Antibody Fv variants against an HTH hxlR-type domain-containing protein

The target is an HTH hxlR-type domain-containing protein: MDRGNAFDPDCPTRVVLDRIGDKWTVLVIGALEDGPLRFTEVRTRIGGVAPKVLTQTLRAMERDGLLTRTVHAQVPPRVDYELTALGTSLTAPIAMLTDWAESHLTQILASREGYDAALDAR

The starting Fv, numbered sequentially along each chain: VH: EVQLVQSGAEVKKPGSSVKVSCKASGGSSSSDTFSWVRQAPGQGLEWMGGIIPEFDSTNYAQKFQGRVTITADESTSTAYMELSSLRSEDTAVYYCARKEKDEEDGYRYIYSWGQGTLVTVSS VL: NFMLTQPHSVSESPGKTVTISCTRSSGSIVMSPVYWYQQRPGSAPTTVIYRDDYRPSGVPDRFSGSIDSSSNSASLTISGLKTEDEADYYCQSKDILRRRPVFGGGTKLTVL

Folding the sequences together gives this model.
């Protein structure tokens, strides 16, 4: 396969697109932009994330090659999370999508209100 | 100390452009973000924009969008900032700053600053 | 997006302690690392605190940083003040999703 095809349900590209669209993945990338952090430091910077959700997010990101998890052999063990080059490369696309969303928020919310009002009139 | 060396001072006329360079030397290969910050006389620091050279990923402050162009040459570890349509209020010292990571201490992420470049805009 | 508010000036005697505040107007101060820069007259800024409370090599341990989430502020504390500490001090935070740094307005420290 020379390139991915997101319209093929079996294509691995869909897994990658799902990851990039996850808000916790976006926030983890932002938290790690300035260097490696331990789990508790990531959780503190993000705020409002359950430990189980953050663990699942970090594990998925590690599996996708967006960050590395390093265990330093000491007592107690120190575990650090750091963006890879691949993970860092996502910061620009994410910023562009964030800018788009925030620039059109009023229009999007107005559309949602109109849709919901039409549903209630049924 | 200073690992960032900027180009020399410039005197420019209104309406012209200026291009300032910032060369990093002795820097880590893991440090990849350059930022440009200016300081008008007697004023505070103002972020203008930045670039991640590896991805040619630029980000500009809204105030300077359309007038500033930031580029980089990864092979020479040099960043450039060009500001066009200069006005007298663009008279300032222009600093570059680069994020650095200590390979042996992975938690030391600091910005090193260049010496600054005075750009004077006058008729 | 947000502003970082610092006092315009502070002063204190040698040997005493000063604290410079940096209050974030919206969004949590905890979400992104806070940096502190010292700028002596005629010189480029230098980093004195990174990542909220860490000191770069060569910065005296009398410089310390802290975060107070309840007041949504960061603080730079300088103990044992020396005349060489007389400088302008700037805090910096970031709009994390837009990757846009924001500087505080700066604080002039006078050591009398």

None of these binders has been made or assayed, so every structure and outcome here is a prediction.

Round 1. Light serine 32, a CDR-L1 residue that only grazes target Arg45, is mutated to glycine. The variant comes out ahead of the starting design in the prediction and becomes the reference, the design on which further mutations are built. Gly32 hydrogen-bonds to Arg45 through its backbone, plausibly because glycine lets the loop adopt a better geometry. The pose also moves, taking heavy Phe55 from target Thr88 and Ser89 to Ala92 and Pro93.

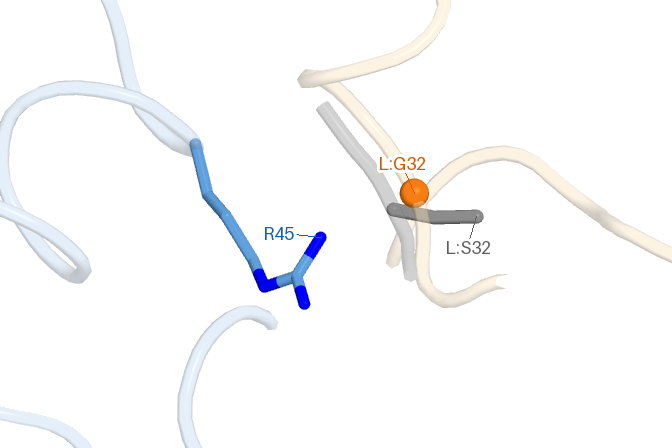
Light serine 32 to glycine beside target Arg45, with the old side chain in gray, the new residue in orange and the target in blue. Throughout, dashed lines are the polar contacts of just the one model drawn; the description keeps to bonds found in a majority of the models.

Round 2. Light arginine 51 in CDR-L2 is mutated to tyrosine. The arginine hydrogen-bonds to the backbone of target Asp34 and Pro36 and rests against Asp34 and Gly35. This variant underperforms in silico, so arginine stays. In a shifted pose, the ring lies against target Asp34, Leu37 and Arg45, which probably does not repay the loss of the hydrogen bonds and of a positive charge near an acidic loop.

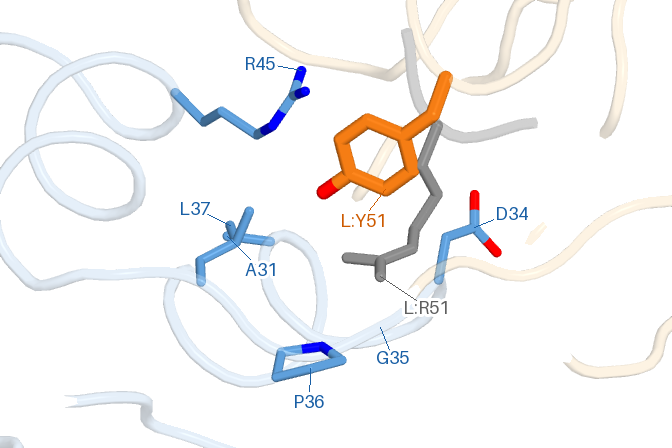
Light arginine 51 to tyrosine, with target Asp34 through Leu37 and Arg45.

Round 3. Heavy serine 57, which touches target Met96 from CDR-H2, is mutated to valine. The prediction puts the variant behind the reference, and it is set aside. Valine still meets Met96, while light Arg99 loses a salt bridge to target Asp99. A small polar residue may suit this spot better, though the local contacts do not show why.

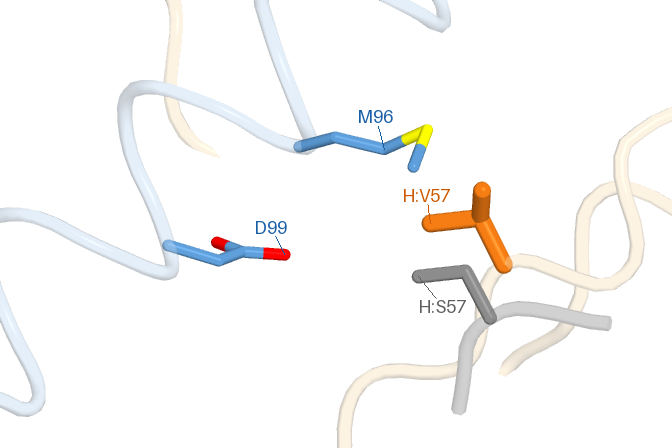
Heavy serine 57 to valine, near target Met96 and Asp99.

Round 4. The same heavy serine 57, still against target Met96, is mutated to isoleucine. It too comes out behind in the prediction, and serine remains. Isoleucine only brushes target Ala92, while heavy Ile52 loses Ala92 and heavy Phe55 loses Met96. Extra hydrophobic bulk seems to unsettle the loop's fit against this helix.

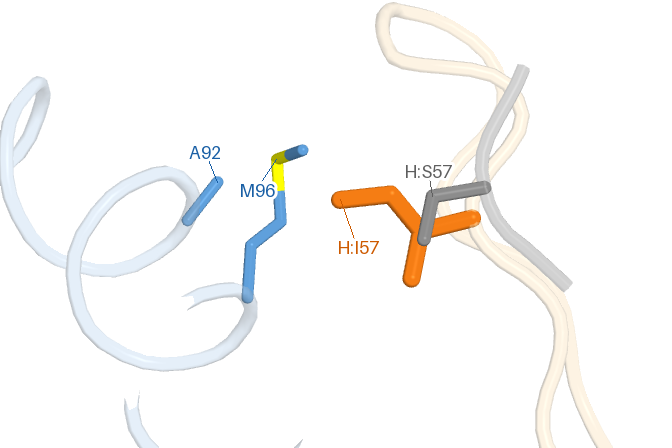
Heavy serine 57 to isoleucine, near target Ala92 and Met96.

Round 5. Light leucine 97 in CDR-L3 is mutated to phenylalanine. Leucine sits against target Val26, Gly30 and Ile94, and its backbone hydrogen-bonds to Glu33. The variant underperforms the reference in silico and is dropped. The ring adds contacts with target Leu27 and Thr98, but the bond to Glu33 goes, as does one from the light Val30 backbone to target Arg45. The larger side chain may gain packing at the expense of backbone positioning.

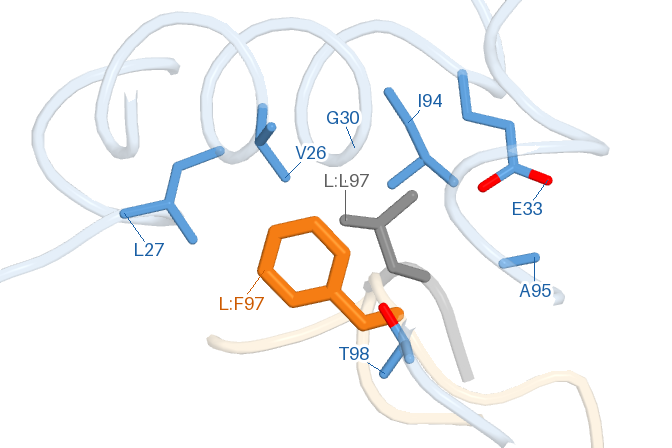
Light leucine 97 to phenylalanine, among target Val26, Leu27, Gly30, Glu33, Ile94 and Thr98.

Round 6. Three mutations enter together: heavy serine 29 to phenylalanine in CDR-H1, light methionine 31 to serine in CDR-L1, and light arginine 98 to threonine in CDR-L3. Ser29 has no stable target contact, Met31 skims target Arg45, and Arg98 forms a salt bridge with target Glu102. The combination outperforms the reference in silico and replaces it. Phe29 makes no lasting contact either, Ser31 still skims Arg45, and Thr98 just reaches Glu102. The pose changes, returning heavy Phe55 to target Thr88 and Ser89 and pairing heavy Lys101 with target Glu82. That rearrangement may explain the gain, but no single mutation can be credited.

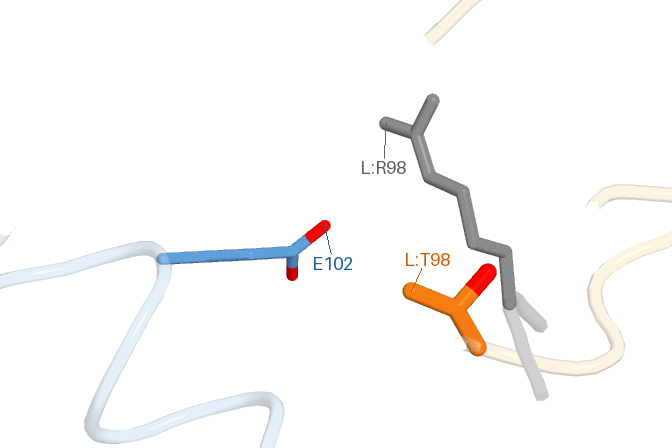
Light arginine 98 to threonine, beside target Glu102.

Round 7. Light lysine 94 is mutated to asparagine. From CDR-L3, the lysine forms salt bridges with target Glu33 and Asp34 and hydrogen-bonds to the Gly30 backbone. In the prediction the variant falls behind, so lysine is kept. Asparagine makes no consistent contact, most likely because it lacks both the reach and the charge to engage this acidic pair.

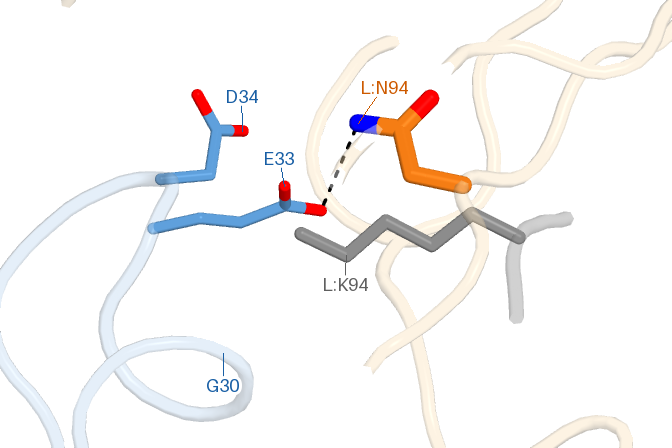
Light lysine 94 to asparagine, with target Gly30, Glu33 and Asp34.

Round 8. Light proline 33, lying against target Asp34 and Arg45 from CDR-L1, is mutated to lysine. The variant comes out far behind in the prediction and is discarded. It cannot be placed reliably on the target, so its contacts are unknown. A long, positive side chain might crowd this spot and repel Arg45, despite the nearby aspartate.

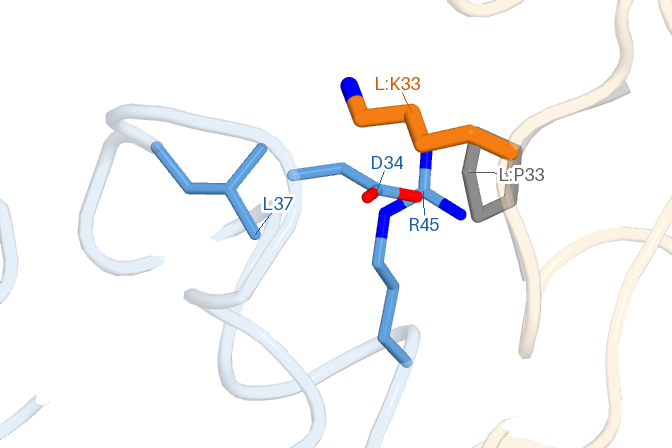
Light proline 33 to lysine, with target Asp34, Leu37 and Arg45.

Round 9. Light leucine 97, which in the current pose touches target Thr98, is mutated to glutamine. This variant outperforms in silico and becomes the reference. Glutamine settles against target Leu27, light Lys94 adds packing with Glu33, and heavy Gln62 reaches Glu102, although light Arg99 loses its salt bridge to Glu33. Set beside the phenylalanine result, this suggests that a flexible polar side chain fits here better than a large hydrophobic one.

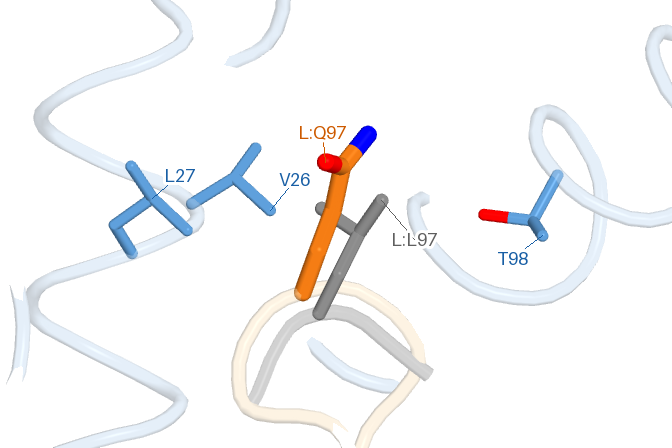
Light leucine 97 to glutamine, near target Val26, Leu27 and Thr98.

Round 10. Heavy tyrosine 107 in CDR-H3 is mutated to threonine. The tyrosine leans on target Pro36 and Arg78 and hydrogen-bonds to His72 and Asp80. The prediction has the two designs about level, and the reference stands. Threonine keeps only the Pro36 contact, so the tyrosine's other interactions may contribute less than they appear to.

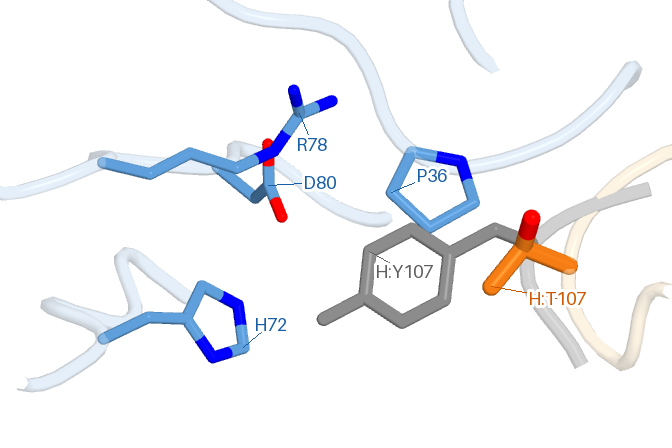
Heavy tyrosine 107 to threonine, with target Pro36, His72, Arg78 and Asp80.

Round 11. Light serine 31, now resting against target Arg45, is mutated to proline. The result underperforms in silico and is not carried forward. Proline makes only glancing contact with Arg45, and in the altered pose heavy Ser57 loses its hydrogen bonds to target Thr91 and Ala92. Constraining the CDR-L1 backbone here may reposition the whole Fv, at a cost that new hydrogen bonds elsewhere do not cover.

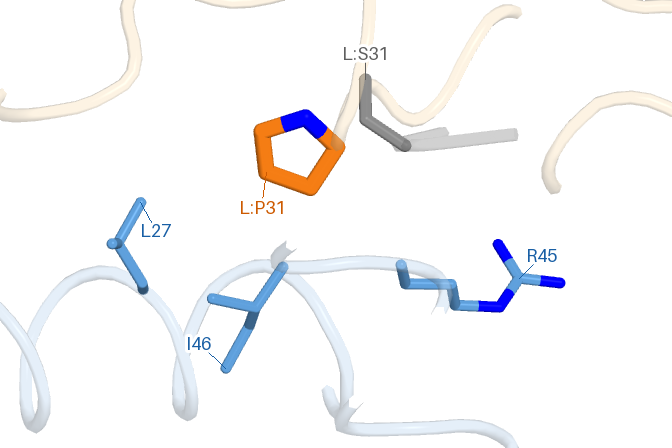
Light serine 31 to proline, near target Leu27, Arg45 and Ile46.

Round 12. Heavy serine 57 is mutated to arginine. In this reference, serine hydrogen-bonds to target Thr91 and to the backbone of Ala92, against which it also sits. The variant underperforms by a wide margin in silico, and serine is retained. No trustworthy binding pose emerges. Valine, isoleucine and arginine are all larger than serine and lack its hydroxyl, which points to a close approach best served by a small polar residue.

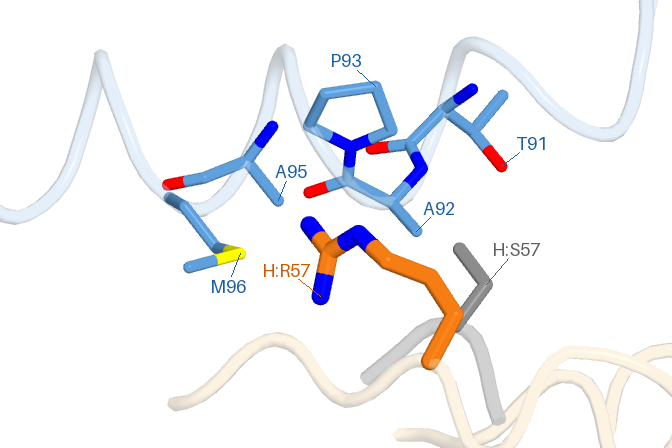
Heavy serine 57 to arginine, overlaid on the reference pose, with target Thr91, Ala92, Pro93, Ala95 and Met96.

Round 13. Heavy tyrosine 111, a CDR-H3 residue without persistent target contact, is mutated to glutamine. The variant comes out ahead in the prediction and takes over as the reference. Glutamine does not engage the target either, but its neighbours rearrange. Heavy Arg108 gains a backbone-to-backbone hydrogen bond with target Asp34, heavy Tyr107 moves from target Pro36 to Asp34 and Gly35, and heavy Tyr109 leaves Asp34. The benefit is probably indirect, through the shape of the loop.

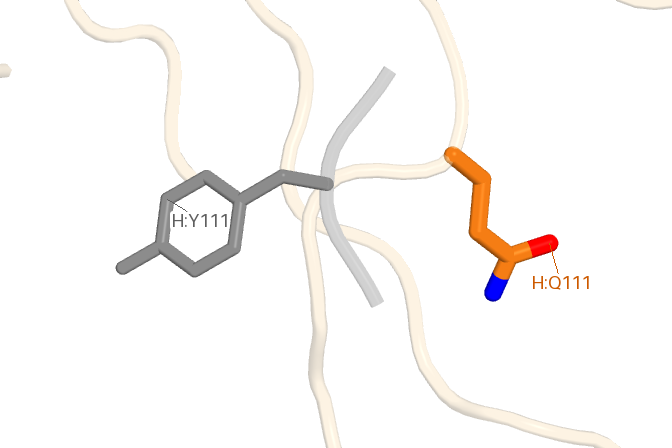
Heavy tyrosine 111 to glutamine, with no target residue near enough to draw.

Round 14. Light proline 33, currently against target Arg45, is mutated to serine. The variant roughly ties with the reference in silico, so proline stays. Serine hydrogen-bonds to Arg45, apparently a fair exchange for the proline's packing. The trouble with lysine here therefore seems to lie in its size or charge more than in the loss of the ring.

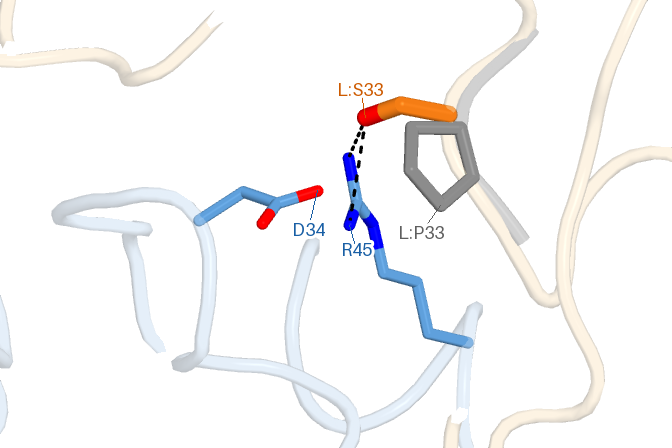
Light proline 33 to serine, beside target Asp34 and Arg45.

Round 15. Heavy aspartate 56 in CDR-H2, in marginal contact with target Ala92, is mutated to serine. The prediction is essentially unchanged, and the reference is kept. Serine has no regular contact with the target, suggesting that neither side chain does much at the interface.

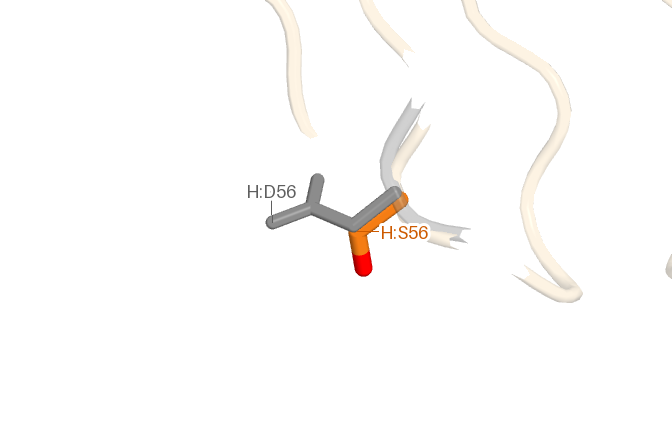
Heavy aspartate 56 to serine, with no target residue in drawing range.

The best design overall is the reference from round 13, which comes out far ahead of the start in the prediction and has a confidently modelled interface. It carries heavy Phe29 and Gln111 with light Ser31, Gly32, Gln97 and Thr98.

Its sequence is: VH: EVQLVQSGAEVKKPGSSVKVSCKASGGSFSSDTFSWVRQAPGQGLEWMGGIIPEFDSTNYAQKFQGRVTITADESTSTAYMELSSLRSEDTAVYYCARKEKDEEDGYRYIQSWGQGTLVTVSS VL: NFMLTQPHSVSESPGKTVTISCTRSSGSIVSGPVYWYQQRPGSAPTTVIYRDDYRPSGVPDRFSGSIDSSSNSASLTISGLKTEDEADYYCQSKDIQTRRPVFGGGTKLTVL

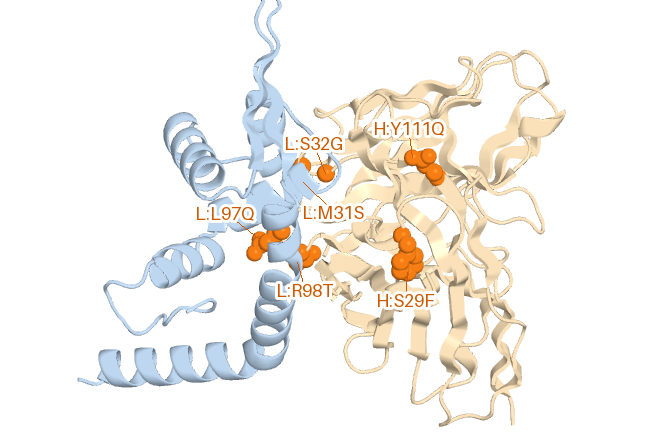
The final complex, with the target in pale blue, the binder in pale orange and the side chains that differ from the start as orange spheres.

The predictions favor a binder that meets target Glu33 and Asp34 with long, positive side chains. Light Lys94 is the directly examined case, joined in the final model by light Arg99 and heavy Lys99, while the heavy Arg108 backbone also bonds to Asp34. Further salt bridges link light Arg51, heavy Lys101 and light Arg100 to target Glu41, Glu82 and Glu102, respectively.

Around target Arg45, they favor compact light-chain residues: serine at 31, glycine at 32, and proline or serine at 33. Nearby, light Ile96 supplies hydrophobic packing, and glutamine is preferred at light 97. Along the helix from target Ala85 to Ala92, heavy Phe55 provides an aromatic contact, though it is never varied, and heavy 57 does best as serine. Away from direct contact, glutamine is favored over tyrosine at heavy 111, while heavy 56 tolerates serine and the contacting heavy 107 tolerates threonine.

The predictions argue against larger side chains at heavy 57, lysine at light 33, proline at light 31, phenylalanine at light 97, and the neutral replacements tried for light Arg51 and Lys94. Positive charge needs the right place even on this largely acidic site: adding it at light 33 or heavy 57 gives the largest predicted losses.